The starting design was a 120-residue nanobody, modelled with its CDR2, CDR3 and one framework face against a largely helical surface of the target, a nucleotidyltransferase substrate binding protein from a Bacillota bacterium. All structures and binding effects described here were computed, and none is an experimental finding.

Target sequence: MDRLTERLQSAKRALTNLDEALTIEIPSALERDATIKRFELAFEAAWKAVKEYLWVHEGLDLASPKSVIRSCREIGLLSEEQTVTVLRMTDDRNLAVHTYNDALAEEIYSRIREHAILLNHWLKAIYRYF

Starting design: EVQLVESGGGLVQPGGSLRLSCAASGFDFSKYSMAWFRQAPGKEREFVAESIGGGSTFYGASVVGRFTMSRDDSKNTVYLQMNSLRAEDTAVYYCAANKRTTWLFTYGYWGQGTLVTVSS

Computed backbone of the complex, before any changes:
């Protein structure tokens, strides 16, 4: 199994786990924090899969999530609006990792459903086998 | 009874255009994401486009910039405008539907497909 296929399968699994956590309508603080962690993992898996796609299919060897996102805008895989949203998603992931309090957690959580939809479509754009 | 019926397939020359339609019935169209997939002979099924409602539309890497998906909720119909067609776009094109839920990789309803052949 090649590296791109492995990364796509890992990203699909991480997104499935995130989707499961998002079925909780009124989460406890513990459930909220777990959902934020699943978002972090899904974002990491997704951008790594897209990075590998760009290497294999475009010859681009990119080192950061934001460089991957901007390259996707350049080749048209993301619209300008989608690019802004995915860049904000990167910022939310970085905030979740570095600083953490209940007010920030609630703010990040409020955007995770929208992030999950975009992550799923970002992956669908390059993952052809459903 | 849910039905998705594709139409508009045919033979077209490279560089040409074609418009596909998918008429939906048997479910509340406004609550579903609608998608196009395609499958070339001997290949696995490929994501083409999806409209999740509210104006958001997403495209597969192989078609972005050339294909445009639209939806008409008053007619329970989605369209796929295919421009700048290439030989590698030759495939059976399928319409699919998924209730807007957390199972974004699972489509519950599929059409029978319409054949698009791009040949000089």
């Amino acid at each position: 199994m090649d590296r791109l296929t492995e990364r796509l399968q890992s990203a699909k699994r991480a997104l499935t786990n995130l989707d499961e956590a998002l079925t909780i309508e009124i989460p406890s603080a513990l459930e909220r924090d777990a959902t934020i962690k699943r978002f972090e993992l899904a974002f990491e898996a997704a951008w790594k899969a897209v990075k590998e796609y760009l290497w294999v299919h475009e010859g681009l060897d990119l080192a950061s999530p934001k460089s991957v996102i901007r390259s996707c805008r350049e080749i048209g895989l993301l619209s300008e609006e989608q690019t802004v949203t995915v860049l904000r998603m990167t910022d939310d992931r970085n905030l979740a990792v570095h600083t953490y309090n209940d007010a920030l957690a609630e703010e990040i959580y409020s955007r995770i459903r929208e992030h999950a939809i975009l992550l799923n479509h970002w992956l669908k754009a390059i993952y052809r086998y459903f | 009874e849910v039905q998705l019926v594709e139409s508009g397939g045919g033979l077209v020359q490279p560089g040409g255009s074609l418009r596909l339609s998918c008429a939906a019935s048997g479910f509340d169209f406004s609550k579903y994401s609608m998608a196009w997939f395609r499958q070339a002979p001997g290949k696995e099924r490929e994501f083409v486009a999806e409209s999740i409602g509210g104006g958001s539309t997403f495209y597969g890497a192989s078609v972005v910039g050339r294909f445009t998906m639209s939806r008409d909720d008053s007619k329970n119909t989605v369209y796929l405008q295919m421009n700048s067609l290439r030989a590698e776009d030759t495939a059976v094109y399928y319409c699919a539907a998924n209730k807007r839920t957390t199972w974004l990789f699972t489509y519950g309803y599929w059409g029978q497909g319409t054949l698009v052949t791009v040949s000089s």

Numbering runs sequentially along each chain and follows no antibody scheme. In CDR2, Glu50 met target His121 and Lys124, and Phe58 lay against target Gln82 and His121. In CDR3, Leu104, Phe105 and Tyr107 gathered around the same lysine. Framework residues, including Phe37, Glu44 and Glu46, covered the target's tail from Arg128 to Phe130. Each mutant was made from the best design so far, called the template.

The first mutant carried E50I in CDR2, replacing a glutamate that hydrogen-bonded to target His121 and formed a salt bridge with Lys124. Following this mutation, the complex showed severely impaired predicted binding. The binder could no longer be placed reliably. Isoleucine can supply neither polar interaction, which probably accounted for the loss.

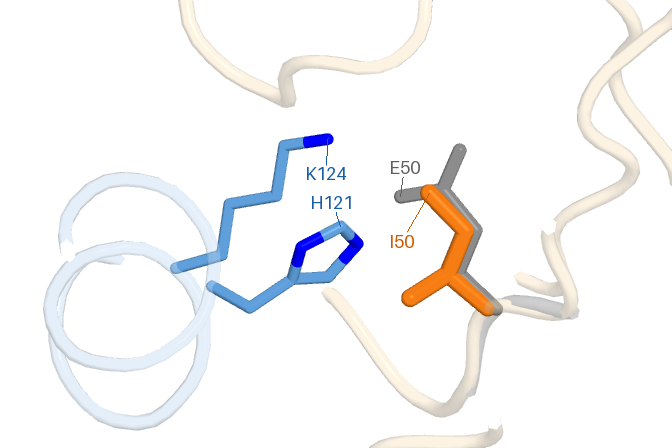
E50I is overlaid on the template's pose beside target His121 and Lys124, with the old side chain gray, the new one orange and target residues blue. Here and below, any dashes link polar atoms that lie close in one sampled model; only those that persist from model to model count as bonds in the text.

F105W enlarged a CDR3 ring that rested against target Lys12, Leu15, Leu123, Lys124 and Phe130. Modelling suggested that the binder gained affinity, and this mutant became the template. Trp105 gave up target Leu15 but kept the other partners, reached Tyr127 and hydrogen-bonded to Asn120, while binder Thr102 picked up target Ile117. The indole likely suited this site because it offers both a broad nonpolar face and a hydrogen-bond donor.

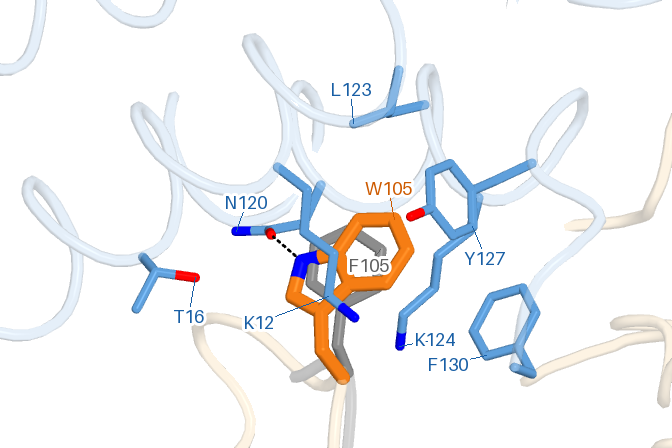
F105W is shown among target Lys12, Asn120, Leu123, Lys124, Tyr127 and Phe130.

The next mutant combined T101D, W103L and L104S in CDR3. Thr101 had grazed target Ile117, Trp103 had lain against target Thr16, Asp19 and Asn120 with a hydrogen bond to Asp19, and the Leu104 backbone had hydrogen-bonded to target Lys124. Against the template, the result was predicted to be a better binder, and all three mutations were carried forward.

Asp101 now rested on target Ile117. Leu103 contacted target Asp19, Ala116, Ile117 and Asn120, with a backbone hydrogen bond to Asn120, while Ser104 only brushed target Lys124. Binder Thr102 lost its contacts, but Phe47, Ile52 and Thr57 gained ones with target Ala125, His121 and Gln82, respectively. A less bulky loop may have let the binder settle more closely, although this mutant alone could not apportion the credit.

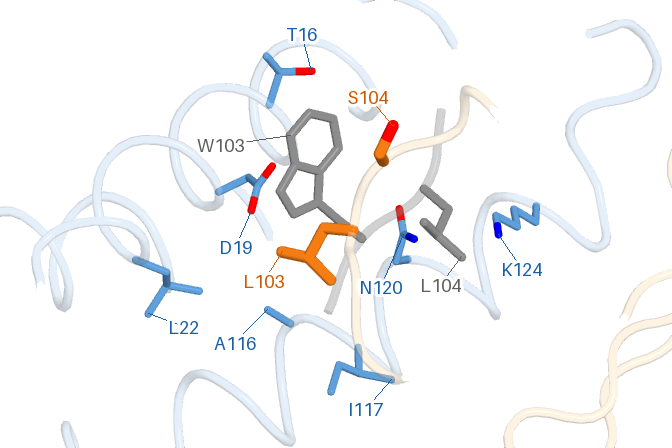
W103L and L104S are shown with target Thr16, Asp19, Ala116, Ile117, Asn120 and Lys124.

W105L put an aliphatic side chain in place of the indole that spanned target Lys12, Asn120, Leu123, Lys124, Tyr127 and Phe130. The mutation greatly weakened predicted binding, so Trp105 stayed. No dependable bound arrangement emerged. Leucine is hydrophobic but was presumably too small to cover this patch, and its side chain cannot donate a hydrogen bond.

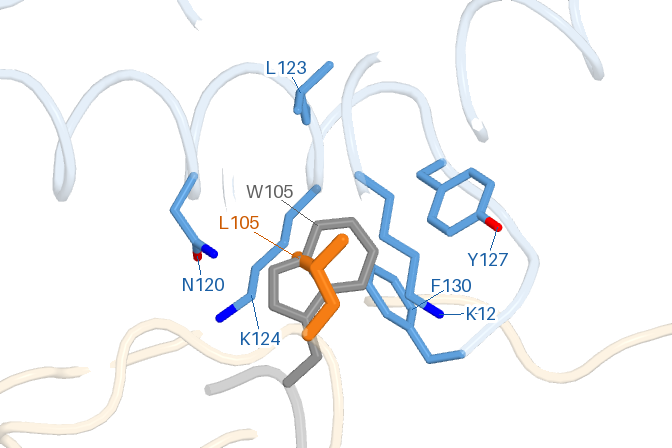
W105L is shown with target Lys12, Asn120, Leu123, Lys124, Tyr127 and Phe130.

E50D and S56D in CDR2 were then joined with Y107I in CDR3. Glu50 had engaged target His121 and Lys124, Ser56 had skimmed target Gln82, and Tyr107 had hydrogen-bonded to target Lys124. With these mutations, the modelled complex showed much poorer binding, and the template was retained. Asp50 preserved the hydrogen bond and salt bridge but no longer packed against the histidine, Asp56 hydrogen-bonded to target Gln82, and Ile107 found no lasting partner. Binder Asp101 and Leu103 also lost packing against target Ile117 and Asn120. The shorter acid or the missing tyrosine could have been responsible, but no mutation was isolated.

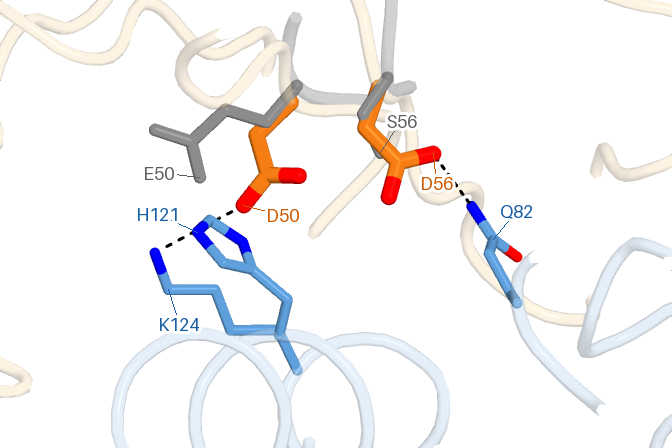
E50D and S56D are shown near target Gln82, His121 and Lys124.

F58V exchanged the CDR2 ring lying across target Gln82, Leu118 and His121 for a small branched side chain. The calculations suggested a large loss of affinity, and Phe58 was kept. Val58 reached only target His121, and the hydrogen bonds from binder Glu50 to that histidine and from the Leu103 backbone to target Asn120 disappeared. The ring therefore seemed both to cover its own patch and to steady other contacts.

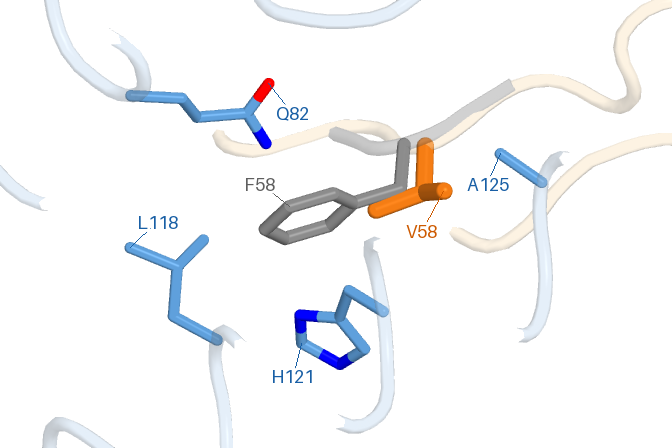
F58V is shown with target Gln82, Leu118, His121 and Ala125.

D101T restored the original threonine where the CDR3 aspartate leaned on target Ile117. Compared with the template, this was predicted to give a poorer binder, so Asp101 remained. Thr101 made only glancing contact with target Asp19. Binder Thr102 returned to target Ile117 and the Ser104 backbone bonded to target Lys124, but Phe47 and Ile52 lost target Ala125 and His121. The reversion indicated that Asp101 had contributed to the earlier triple mutant, perhaps by shaping the loop, since a charge has no obvious attraction to isoleucine.

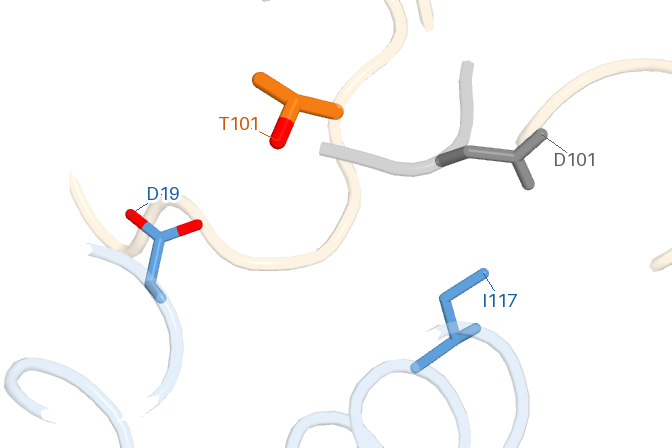
D101T is shown beside target Asp19 and Ile117.

Another mutant combined Y59F in CDR2 with L103K and Y107W in CDR3. Tyr59 had lightly touched target Leu77 and Ala125, Leu103 had sat among target Asp19, Ala116, Ile117 and Asn120, and Tyr107 had bonded to target Lys124. After these mutations, predicted binding was badly impaired, and none was adopted. The binder's position was too uncertain to assign contacts. A charge beside the nonpolar alanine and isoleucine, or removal of the Tyr107 hydroxyl, might have been costly, but the effects could not be separated.

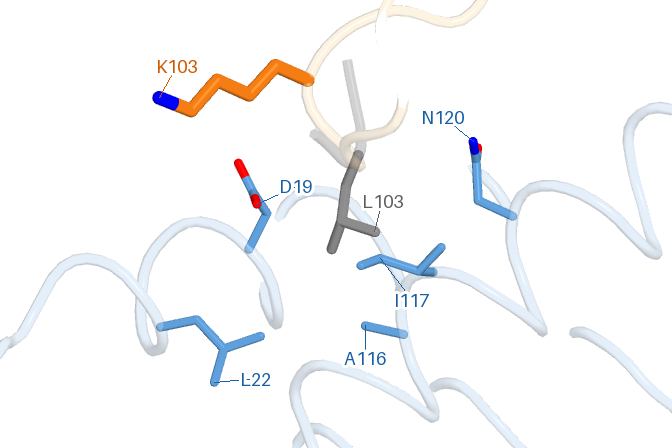
L103K is shown with target Asp19, Leu22, Ala116, Ile117 and Asn120.

I52R introduced a long, positive side chain where the CDR2 isoleucine touched target His121. It sharply weakened computed binding and was not kept. Arg52 contacted target Ile117 as well as His121, but binder Asp101 lost that isoleucine, and Leu103 lost both its packing and its backbone bond with target Asn120. The arginine may have intruded on space that CDR3 needed.

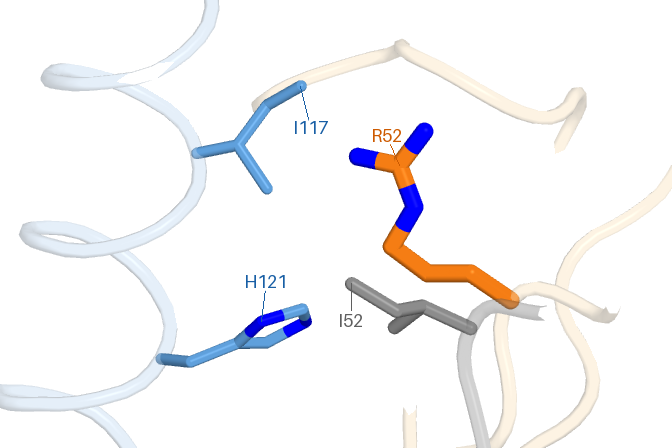
I52R is shown next to target Ile117 and His121.

Y59H changed a CDR2 residue on the fringe of the interface, in marginal contact with target Leu77 and Ala125. Modelling suggested that the binder gained affinity upon this mutation, and the mutant became the template. His59 touched the same residues just as lightly, while binder Tyr107 gained packing against target Phe130. The local contacts did not explain the improvement, which may have been indirect.

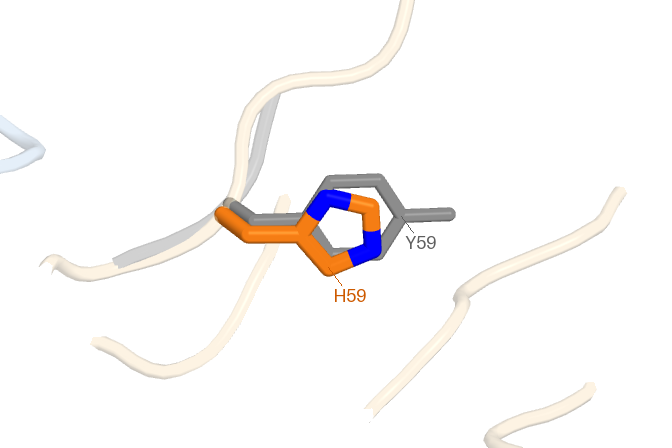
Y59H is shown alone, with no target residue close enough to be drawn.

F58Y added a hydroxyl to the ring that covered target Gln82, Leu118 and His121. Against the new template, it was predicted to make a far poorer binder, and Phe58 stayed. Tyr58 kept the same partners, yet binder Leu103 lost its backbone bond to target Asn120, and Tyr107 lost target Phe130. Accommodating a polar tip in a snug site may have nudged the binder enough to disturb CDR3.

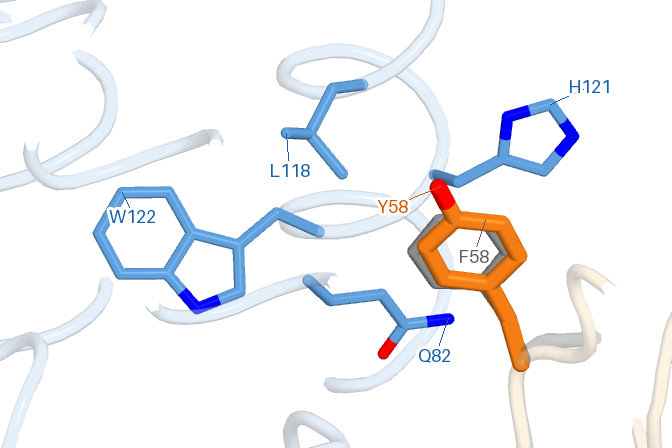
F58Y is shown with target Gln82, Leu118, His121 and Trp122.

F58Y was also tried together with S104D and W105D. Phe58 had occupied its site by target Leu118, Ser104 had scarcely reached target Lys124, and Trp105 had covered the patch around target Leu123, Tyr127 and Phe130. The combination greatly weakened predicted binding and was discarded. It gave no trustworthy model of the complex. Aspartate was probably a poor match for the largely nonpolar tryptophan site, though F58Y had already been damaging alone.

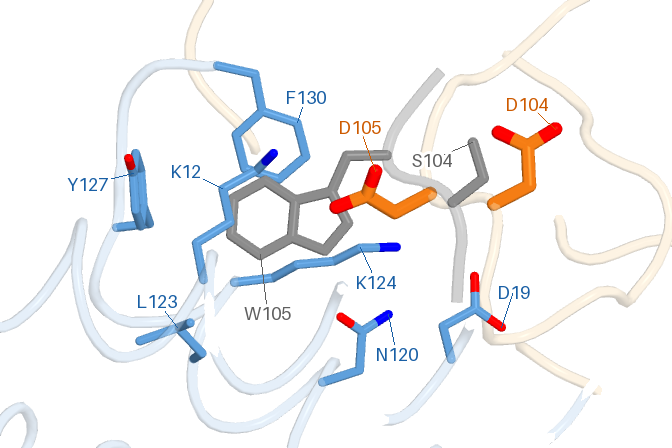
W105D and S104D are overlaid on the template's pose near target Lys12, Asp19, Asn120, Leu123, Lys124, Tyr127 and Phe130.

S104G removed the side chain of the CDR3 serine that brushed target Lys124. Following this mutation, the complex showed impaired binding in the model, so Ser104 was retained. Gly104 grazed target Asp19 and Lys124, and neighbouring Leu103 traded packing on target Asn120 for Leu22. In the framework, Glu46 lost target Tyr129, and Phe47 lost its backbone-to-backbone hydrogen bond with target Arg128. Glycine's flexibility may have let the loop adopt a less suitable shape.

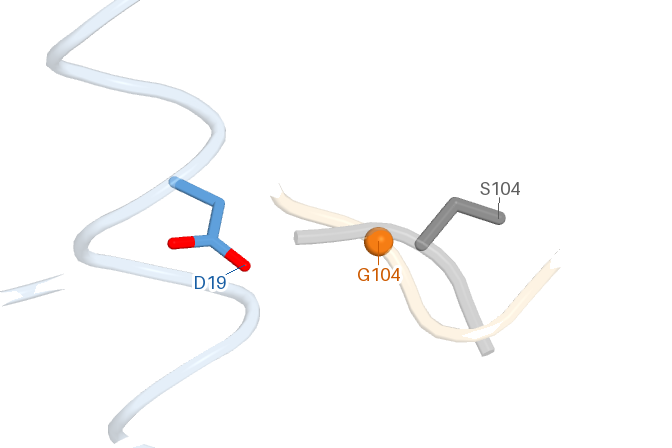
S104G is shown beside target Asp19.

W105L was revisited on the template containing His59, where the indole still bonded to target Asn120 and contacted Lys12, Leu123, Lys124, Tyr127 and Phe130. Modelling again suggested a steep loss of affinity, and the template stood. This time the binder could be placed, with Leu105 reaching only target Lys12 and Asn120. Binder Leu103 gained target Leu22, but Phe37, Glu46 and Phe47 each lost a contact with the target's tail. The large ring apparently helped seat the framework too.

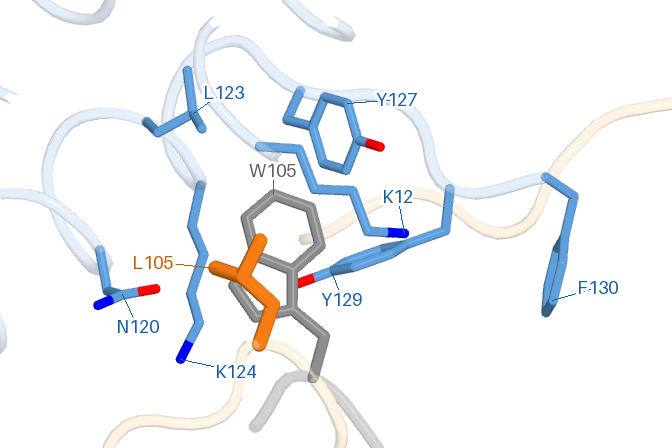
W105L is shown among target Lys12, Asn120, Leu123, Lys124, Tyr127, Tyr129 and Phe130.

E50Q, F58N and W105L together altered the acid paired with target Lys124, the ring on target Leu118 and His121, and the indole beside target Tyr127 and Phe130. Relative to the template, the mutant was predicted to be a much poorer binder and was set aside. No bound position could be assigned with confidence. W105L alone could have accounted for this, so little was learned about either amide.

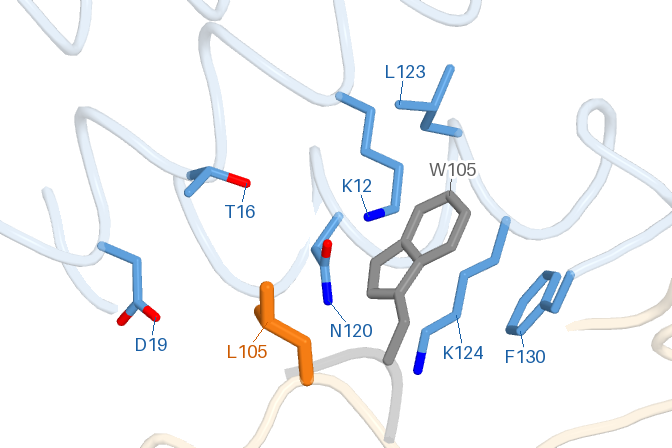
W105L is overlaid on the template's pose with target Lys12, Thr16, Asp19, Asn120, Leu123, Lys124 and Phe130.

F58W, D101N and Y107E were introduced together. Phe58 had contacted target Gln82, Leu118 and His121, Asp101 had rested on target Ile117, and Tyr107 had engaged target Lys124 and Phe130. These mutations strongly weakened computed binding and were not carried forward. Trp58 additionally reached target Leu78 and Trp122, and Asn101 kept target Ile117, but Glu107 made no persistent contact. The binder shifted, and its Phe37, Glu46 and Phe47 lost contacts with the target's tail. The larger ring may have displaced the binder, or losing Tyr107 may have loosened it.

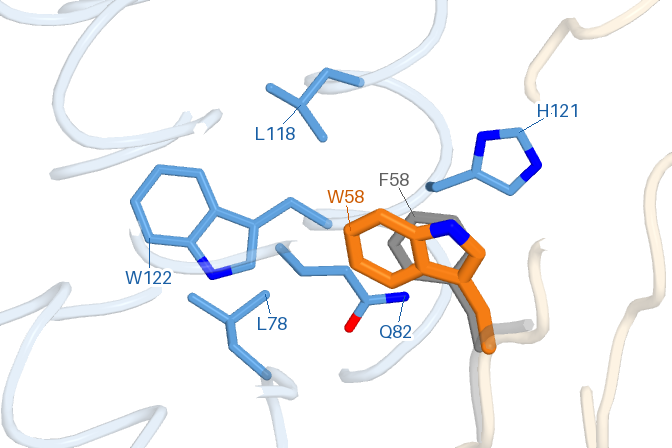
F58W is shown with target Leu78, Gln82, Leu118, His121 and Trp122.

The best design overall was the template carrying Y59H, T101D, W103L, L104S and F105W. It was predicted to bind far better than the starting design, with a confidently modelled interface.

Final design: EVQLVESGGGLVQPGGSLRLSCAASGFDFSKYSMAWFRQAPGKEREFVAESIGGGSTFHGASVVGRFTMSRDDSKNTVYLQMNSLRAEDTAVYYCAANKRDTLSWTYGYWGQGTLVTVSS

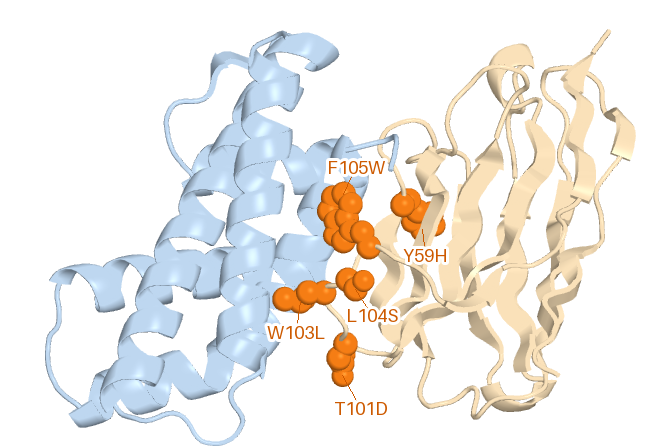
The whole final complex is shown with the target pale blue, the binder pale orange and the side chains that differ from the start as orange spheres.

The predictions favored a binder that gripped the target helix from Ala116 to Tyr127 while its framework Phe37, Glu44, Glu46 and Phe47 held the tail. Three binder positions stood out: glutamate at 50 for target His121 and Lys124, phenylalanine at 58 for target Gln82, Leu118 and His121, and tryptophan at 105 for broad packing and a hydrogen bond to target Asn120. Around them, the preferred residues were Ile52, His59, Asp101 and Ser104. Leu103 and Tyr107 also made useful-looking contacts, though neither was mutated alone.

The predictions disfavored isoleucine at binder position 50, arginine at 52, valine or tyrosine at 58, threonine at 101, glycine at 104 and loss of the aromatic ring at 105. Poorer mutants repeatedly loosened Leu103 from target Asn120 or the framework from the target's tail, even when they gained contacts elsewhere, so the models favored keeping both regions seated.